# Side-chain replacements in a nanobody against a Xanthomonas NTF2 family protein

The target was a nuclear transport factor 2 (NTF2) family protein from Xanthomonas. Its site spanned a helical surface and neighbouring strands, with both charged and hydrophobic side chains.

Target sequence: MNEKKDAERLMSELLEFAKKMLAQHGEFHPFGAYLSSSEEIVQVGVEGGSAREKVARIEASFRDLAARGGVRVFGIATNIDLAAGDGRVADAIQVFLEHRDGYCADVFFRYELDEGLTILETSAQQGDRRLFALSH

Starting nanobody (VHH): QGQLVESGGGLVQPGGSLRLSCADAGSIFNTLYMGWYRQAPGKERELVARISFLGSTDYADFVKGRFTISRDNAKSTLYLQMNSLKPEDTAMYYCAKKTFDSSGGGYDYWGQGTRVTVSA

Modelled complex:
């Protein structure tokens, strides 16, 4: 299975959960997931702290997991503000994806939450690898 | 948003080529995946090829490397390059798309189809 298929599979799981939280609660807190070498998807969340602190703890946990092996791709979902195509700031779901074999992307799903959740504009850009990097 | 219009079908000899196009009047950037399906008279509709947002592809076994799906985001257009066409490829060909808005499997929008006829 290639890197993009692994990443898309994990992205879909992260996105579906984020959409569910947005639809039910109007927000979601940072969370992560990974696809193991045994084809299992494991979701990871952390309690307490700011969004930034939650992300930092998820990343630290994922670096430890990467060092032990057995993970094919990590993903981290965050609720962010993003500049819209018209120059305005809009809400977006950001999904960071990092595959052990090199694929790395940030994917953005701009949305509106107005009598329901609508995904409007989506984009992807090359991400900065930081989870499978040197363990030092 | 959700309007899909196929073109490029026609009559072609065995061994010939066609390129199908699917214009998406909506935003292709909101698209989780798009696919080509075909339906021959008296048969069920079947997947030909699918391409996802990040560019991964799936092909039906009967394609056997003869067809190539691709996407041009600047033109909001999905393509199916069909080479080495055979009489059994004769069918209506449909474009379909699923958006990030919806949940569950399947497709949210379907085009009206373009006819491909492969005969001597």
């Amino acid at each position: 299975m290639n890197e993009k298929k692994d990443a898309e599979r994990l992205m879909s799981e992260l996105l579906e959960f984020a959409k569910k939280m947005l639809a039910q609660h109007g927000e979601f807190h940072p969370f992560g997931a990974y696809l193991s070498s045994s084809e299992e998807i494991v979701q990871v969340g952390v309690e307490g702290g700011s969004a930034r602190e939650k992300v930092a703890r998820i990343e630290a946990s994922f670096r430890d997991l990467a060092a032990r092996g057995g993970v094919r791709v990590f993903g981290i979902a965050t609720n962010i503000d993003l500049a819209a195509g018209d120059g305005r700031v809009a809400d977006a779901i950001q999904v960071f994806l990092e595959h052990r074999d090199g694929y790395c992307a940030d994917v953005f799903f701009r949305y509106e939450l107005d009598e329901g959740l609508t995904i409007l504009e989506t984009s992807a850009q090359q991400g900065d690898r930081r989870l499978f990097a040197l363990s030092h | 948003q959700g309007q899909l219009v196929e073109s490029g079908g026609g009559l072609v000899q065995p061994g010939g080529s066609l390129r199908l196009s699917c214009a998406d009047a909506g935003s292709i950037f909101n698209t989780l995946y798009m696919g080509w399906y075909r339906q021959a008279p008296g048969k069920e509709r079947e997947l030909v090829a699918r391409i996802s947002f990040l560019g991964s592809t799936d092909y039906a076994d009967f394609v056997k490397g003869r067809f190539t799906i691709s996407r041009d985001n600047a033109k909001s257009t999905l393509y199916l390059q069909m080479n080495s066409l055979k009489p059994e490829d004769t069918a209506m060909y449909y474009c379909a798309k699923k958006t990030f808005d919806s949940s569950g499997g399947g497709y949210d929008y379907w085009g009206q189809g373009t006819r491909v006829t492969v005969s001597a």

All structures were computed, and every outcome was a prediction drawn from them rather than a measurement. Numbering runs sequentially along each chain and follows no antibody scheme. Each mutant was made from, and compared with, the template: the best nanobody up to that point.

## 1. Phe100→Val

Phe100 in CDR3 lay against target Met11, Leu15, Phe109, Ile119 and Thr122, with its backbone hydrogen-bonded to target Lys19. The mutant was a poorer predicted binder. It could not be placed reliably on the target, perhaps because valine was too short to span this hydrophobic patch between helix and strands.

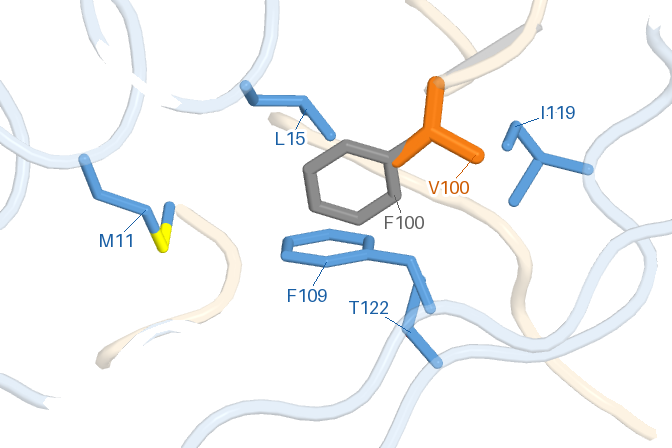
Phe100→Val near target Met11, Leu15, Phe109, Ile119 and Thr122, with the old side chain gray, the new one orange and target residues blue. These views use one predicted model apiece and draw its polar contacts as dashes; the text goes by what most predictions agree on, which may be fewer bonds.

## 2. Asn30→Ser/Ser56→Tyr/Asp58→Lys

Asn30 in CDR1 hydrogen-bonded to the backbone of target Ile119. In CDR2, Ser56 touched target Lys5 and hydrogen-bonded to Glu8, while Asp58 formed a salt bridge with that lysine. Together the replacements gave a poorer predicted binder with an uncertain pose. Charge reversal beside target Lys5 may have caused repulsion, but it was not tested alone.

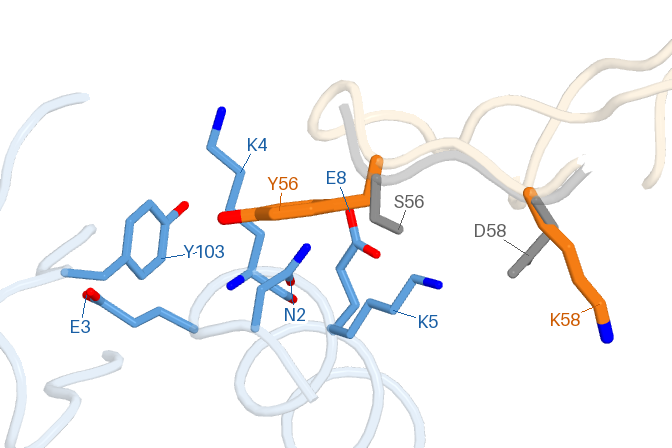
Ser56→Tyr/Asp58→Lys, laid onto the template's pose near target Lys4, Lys5 and Glu8.

## 3. Ser56→Gln

Here Ser56, beside target Lys5 and Glu8, was changed alone. The result was a poorer predicted binder that lacked a dependable pose. Glutamine can also form hydrogen bonds, so its extra length was the likelier problem.

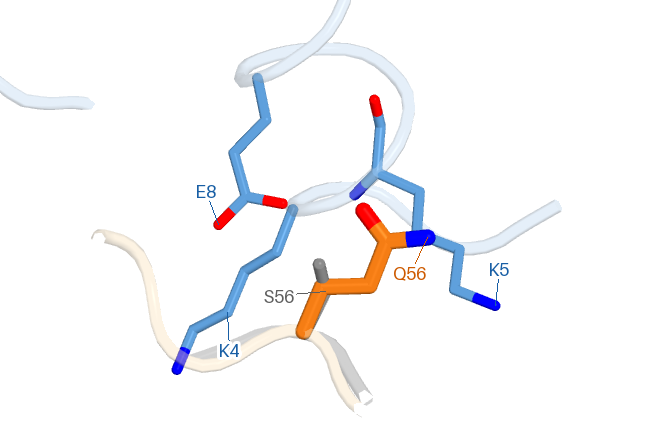
Ser56→Gln, laid onto the template's pose near target Lys4, Lys5 and Glu8.

## 4. Asn30→Trp/Phe53→Trp

Asn30 bonded to the backbone of target Ile119, and Phe53 in CDR2 rested on target strand residues Val107, Thr122, Ser123 and Ala124. The double tryptophan mutant was a poorer predicted binder. No clear binding mode emerged, and either bulky indole could have crowded the strands.

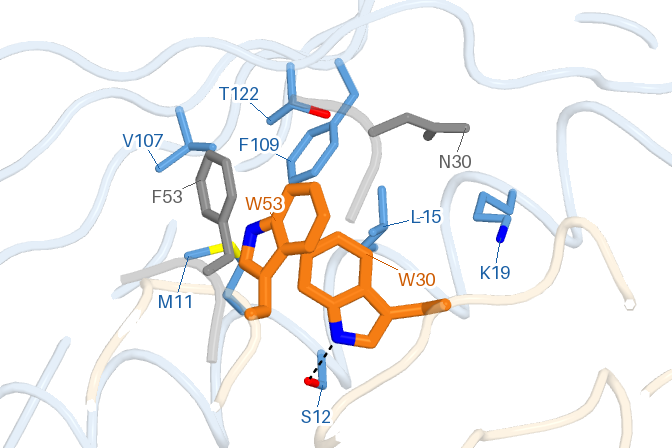
Asn30→Trp/Phe53→Trp with target Met11, Leu15, Val107, Phe109 and Thr122.

## 5. Leu54→Tyr/Ser56→Glu

Leu54 in CDR2 contacted target Glu8 and Tyr103, and its backbone bonded to target Lys4 and Glu8. Ser56 hydrogen-bonded to the same glutamate. This pair made a poorer predicted binder, with no trustworthy placement. An acid next to target Glu8 may have been repelled, or the tyrosine may have been too large.

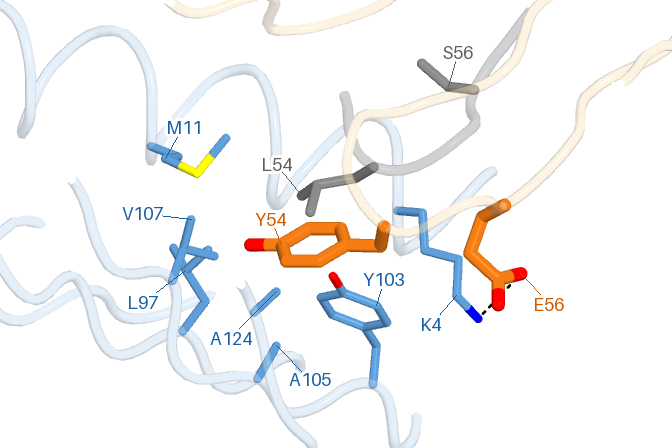
Leu54→Tyr/Ser56→Glu with target Lys4, Met11, Leu97, Tyr103 and Val107.

## 6. Leu54→Ala/Phe100→Lys

Leu54 touched target Glu8 and Tyr103, while Phe100 covered the patch around target Leu15 and Phe109. The mutant proved a poorer predicted binder, and the starting design remained the template. The pose was unresolved. Lost packing at position 54 and a charge on a hydrophobic surface were both plausible costs.

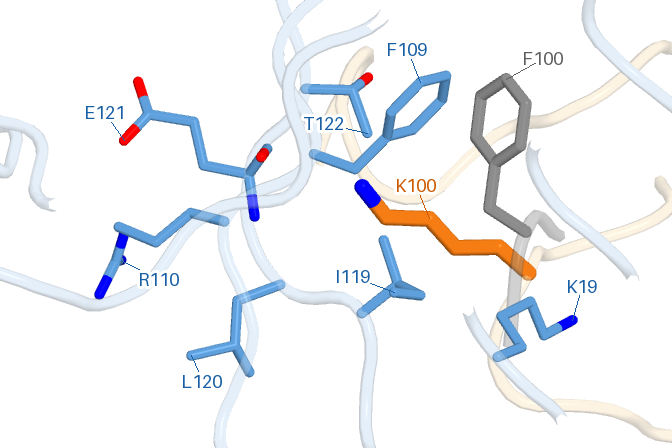
Phe100→Lys, laid onto the template's pose near target Lys19, Phe109, Ile119 and Thr122.

## 7. Ser52→Gly

The side chain of Ser52 in CDR2 hydrogen-bonded to target Glu8. Removing it gave a far better predicted binder, which became the template.

Gly52 itself only grazed the glutamate, but the backbones of binder Phe53 and Ser56 now bonded to it. Phe53 lost contact with target Ala124, and binder Thr57 lost its backbone bond to target Lys5. Glycine probably made room for the loop to close around the Glu8 carboxylate, a good acceptor for backbone amides. If so, a side chain that made a hydrogen bond had been blocking a more favorable arrangement.

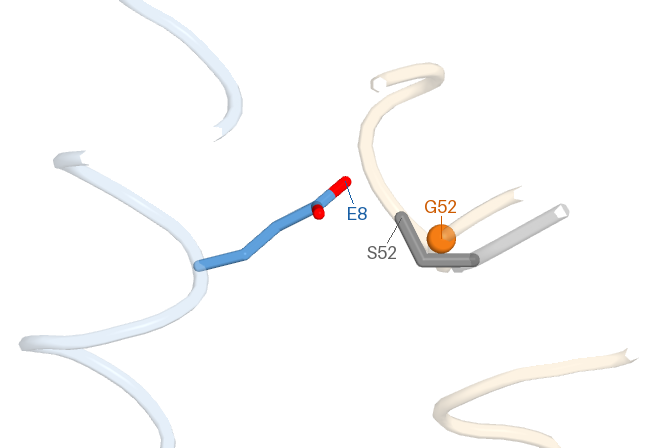
Ser52→Gly beside target Glu8.

## 8. Phe53→Gln/Phe100→Val

Phe53 now lay on target Met11, Val107, Thr122 and Ser123, sharing Met11 and Thr122 with Phe100. Without these rings the nanobody was a far poorer predicted binder and had no reliable pose. Lost hydrophobic burial was the likely cause. Val100 had already been unfavorable alone, so the share due to Gln53 was unknown.

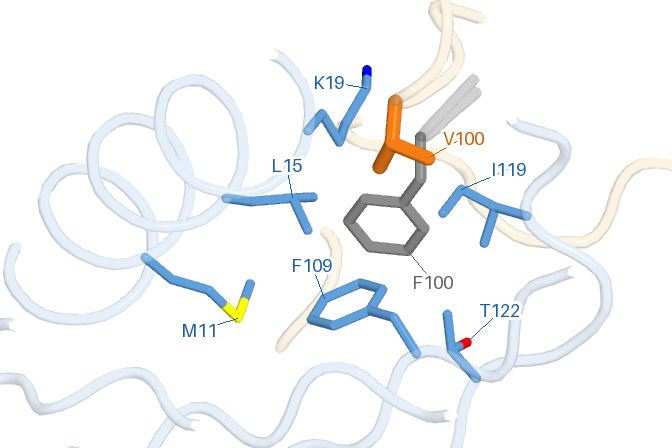
Phe100→Val with target Met11, Leu15, Lys19, Phe109, Ile119 and Thr122.

## 9. Leu32→Phe/Asp101→Asn

Leu32 in CDR1 only just reached target Met11 and Ser12. Asp101 in CDR3 touched target Ile119 and bonded to its backbone, while its own backbone bonded to target Lys19. This mutant was a better predicted binder, and both replacements were carried forward.

Phe32 settled against target Met11 and Ser12, and binder Phe29 gained contact with target Glu121. Asn101 kept the Ile119 interactions but not the Lys19 bond. The larger ring may have filled a gap against the helix, although its effect could not be separated from that of removing the charge at position 101.

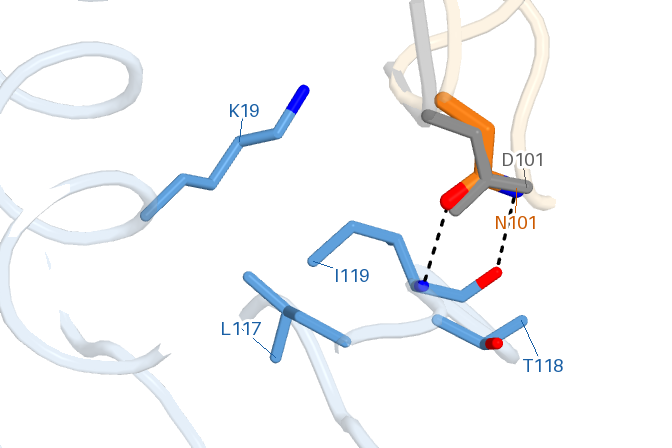
Asp101→Asn with target Lys19, Leu117, Thr118 and Ile119.

## 10. Ser56→Gln

In this template, Ser56 touched target Lys4 and Lys5 and held Glu8 through both backbone and side chain. Glutamine made it a far poorer predicted binder.

Gln56 still touched the lysines and bonded to target Glu8, which binder Phe32 now also contacted. However, binder residues 54, 55 and 56 lost their backbone bonds to Glu8, and Phe29 left target Glu121. The longer side chain seemed to disturb the loop's fit around the carboxylate, in keeping with mutant 3.

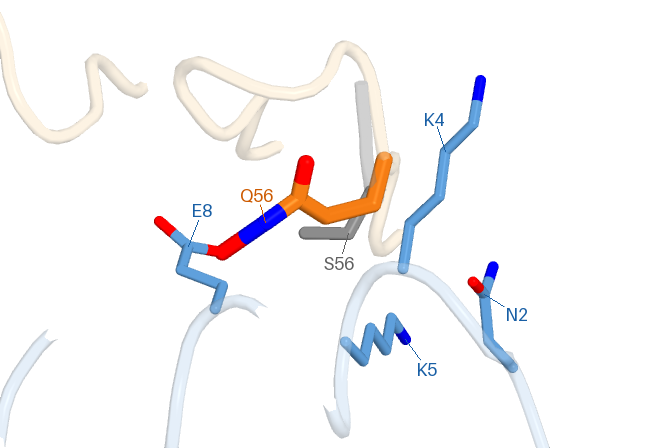
Ser56→Gln with target Asn2, Lys4, Lys5 and Glu8.

## 11. Gly105→Ser

Gly105 in CDR3 had no consistent contact with the target. The mutant was about as good a predicted binder as the template, which was retained. Serine found no lasting partner either, probably explaining the indifference.

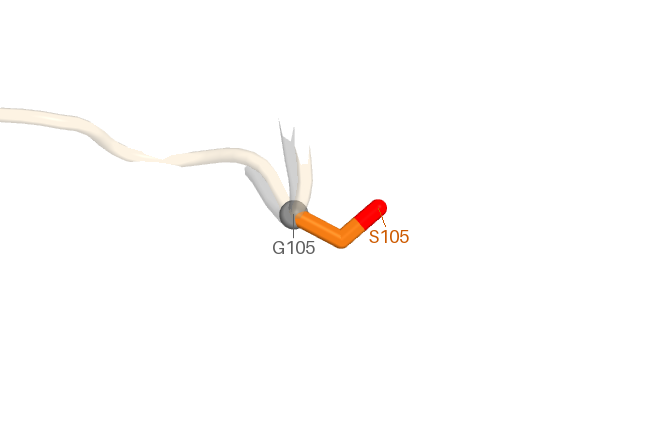
Gly105→Ser, with no target residue near enough to draw.

## 12. Phe100→Asn

Phe100 still bridged target Met11 and Leu15 on the helix and Phe109, Ile119 and Thr122 on the strands. A far poorer predicted binder resulted.

Asn100 made no persistent contact, and the interface shifted. Binder Phe32 moved from target Met11 and Ser12 to Leu15, Asn101 picked up target Ser12, and Phe29 lost its backbone pairing with target Thr122. This suggested that the ring anchored the pose in a way a small polar amide could not.

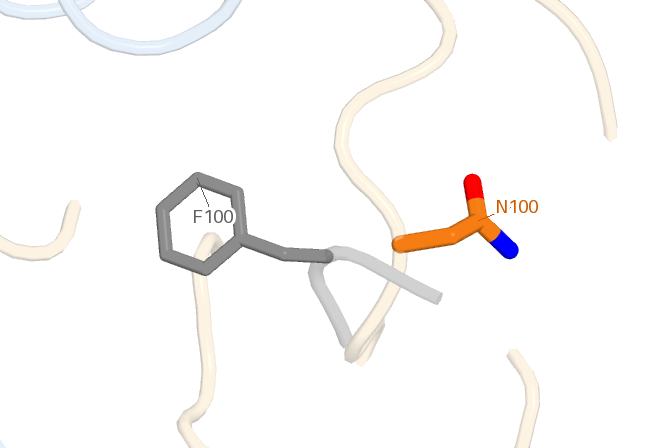
Phe100→Asn, with the template laid onto the new pose and no target residue near enough to draw.

## 13. Leu54→Glu/Thr57→Gln/Phe100→Tyr

Leu54 sat among target Ala7, Glu8, Met11 and Tyr103, Thr57 in CDR2 brushed target Lys5, and Phe100 occupied the hydrophobic patch. The combination was a far poorer predicted binder, without a credible pose. Glu54 may have been repelled by target Glu8, and the tyrosine hydroxyl may have been costly to bury, but no replacement was isolated.

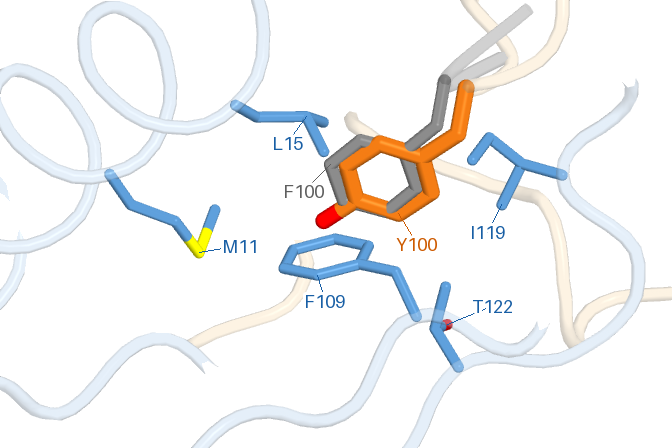
Phe100→Tyr, laid onto the template's pose near target Met11, Leu15, Phe109, Ile119 and Thr122.

## 14. Phe29→Trp/Phe100→Tyr

Phe29 in CDR1 touched target Glu121 and paired its backbone with that of Thr122, while Phe100 lay on the patch that included target Met11. Enlarging both rings produced a far poorer predicted binder.

Trp29 kept a bond to target Thr122 but lost the backbone pairing and the Glu121 contact. Tyr100 retained most of its neighbours, yet it parted from target Met11, as did binder Phe32 and Phe53. Phe53 also lost its bond to target Glu8. Either larger side chain might have nudged the nanobody away from the helix.

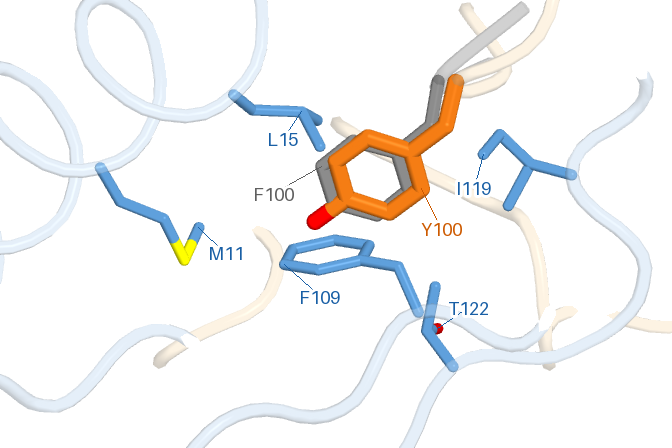
Phe100→Tyr with target Met11, Leu15, Phe109, Ile119 and Thr122.

## 15. Gly52→Ile/Phe53→Val/Gly55→Ala

Gly52 lay just beside target Glu8, to which the backbones of Phe53 and Gly55 bonded. The Phe53 ring reached target Met11 and the strands. This CDR2 mutant was a far poorer predicted binder and could not be positioned with confidence. Side chains at the glycine positions may have obstructed the turn, or valine may have left the ring's space unfilled.

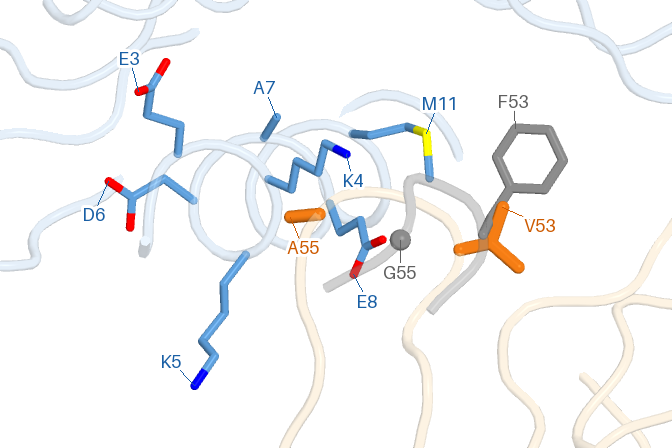
Phe53→Val/Gly55→Ala, laid onto the template's pose near target Lys4, Ala7, Glu8 and Met11.

## 16. Phe29→Ser/Ser103→Thr/Gly105→Ser

Phe29 touched target Glu121 and bonded through its backbone to target Thr122. Ser103 and Gly105 in CDR3 had no stable target contacts. The mutant was a better predicted binder and became the template.

Ser29 gave up the Glu121 contact but kept the Thr122 bonds, so the ring appeared dispensable. Thr103 and Ser105 formed nothing lasting with the target. Gly105→Ser had been neutral alone, which pointed toward the other replacements, but the contacts did not explain the gain.

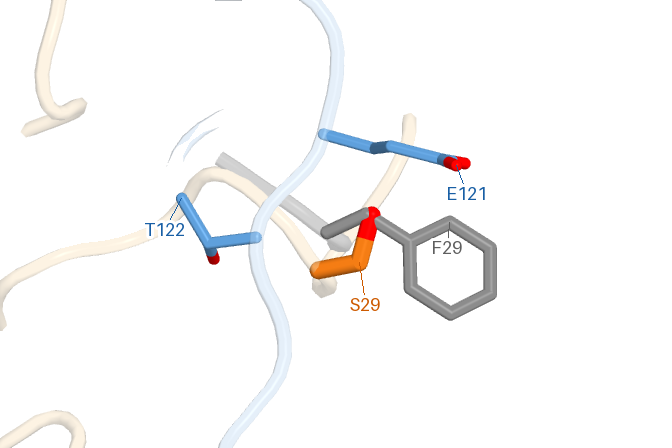
Phe29→Ser with target Glu121 and Thr122.

## The final design

Mutant 16 was the best overall, a far better predicted binder than the start, with a confidently modelled interface. It carried Phe29→Ser/Leu32→Phe/Ser52→Gly/Asp101→Asn/Ser103→Thr/Gly105→Ser.

Final sequence: QGQLVESGGGLVQPGGSLRLSCADAGSISNTFYMGWYRQAPGKERELVARIGFLGSTDYADFVKGRFTISRDNAKSTLYLQMNSLKPEDTAMYYCAKKTFNSTGSGYDYWGQGTRVTVSA

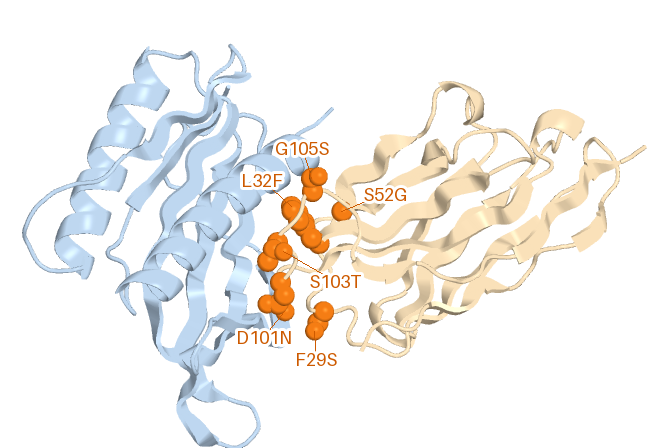
The whole final complex, with the target pale blue, the nanobody pale orange and side chains that differ from the start as orange spheres.

## What this target wants from a binder

The predictions favored a compact CDR2 turn around target Glu8, with glycine at binder position 52, serine at 56, and the backbone of residues 53 to 56 bonding to the carboxylate. Nearby, binder Asp58 kept its salt bridge with target Lys5.

They also favored hydrophobic cover around target Met11, supplied by binder Phe32, Phe53, Leu54 and Phe100. The evidence was clearest for Phe100, the only one of these changed alone. Along the strands, hydrogen bonds from the backbone of binder Ser29 to target Thr122, and from Asn101 to the backbone of target Ile119, required no large side chain.

The predictions argued against lengthening binder Ser56 or putting a small or polar residue at 100. Less certainly, because the replacements came in combinations, they disfavored Tyr100, tryptophan at 29, 30 or 53, smaller residues at 53 or 54, added bulk at 52, 54 or 55, acids beside target Glu8, and lysine facing target Lys5.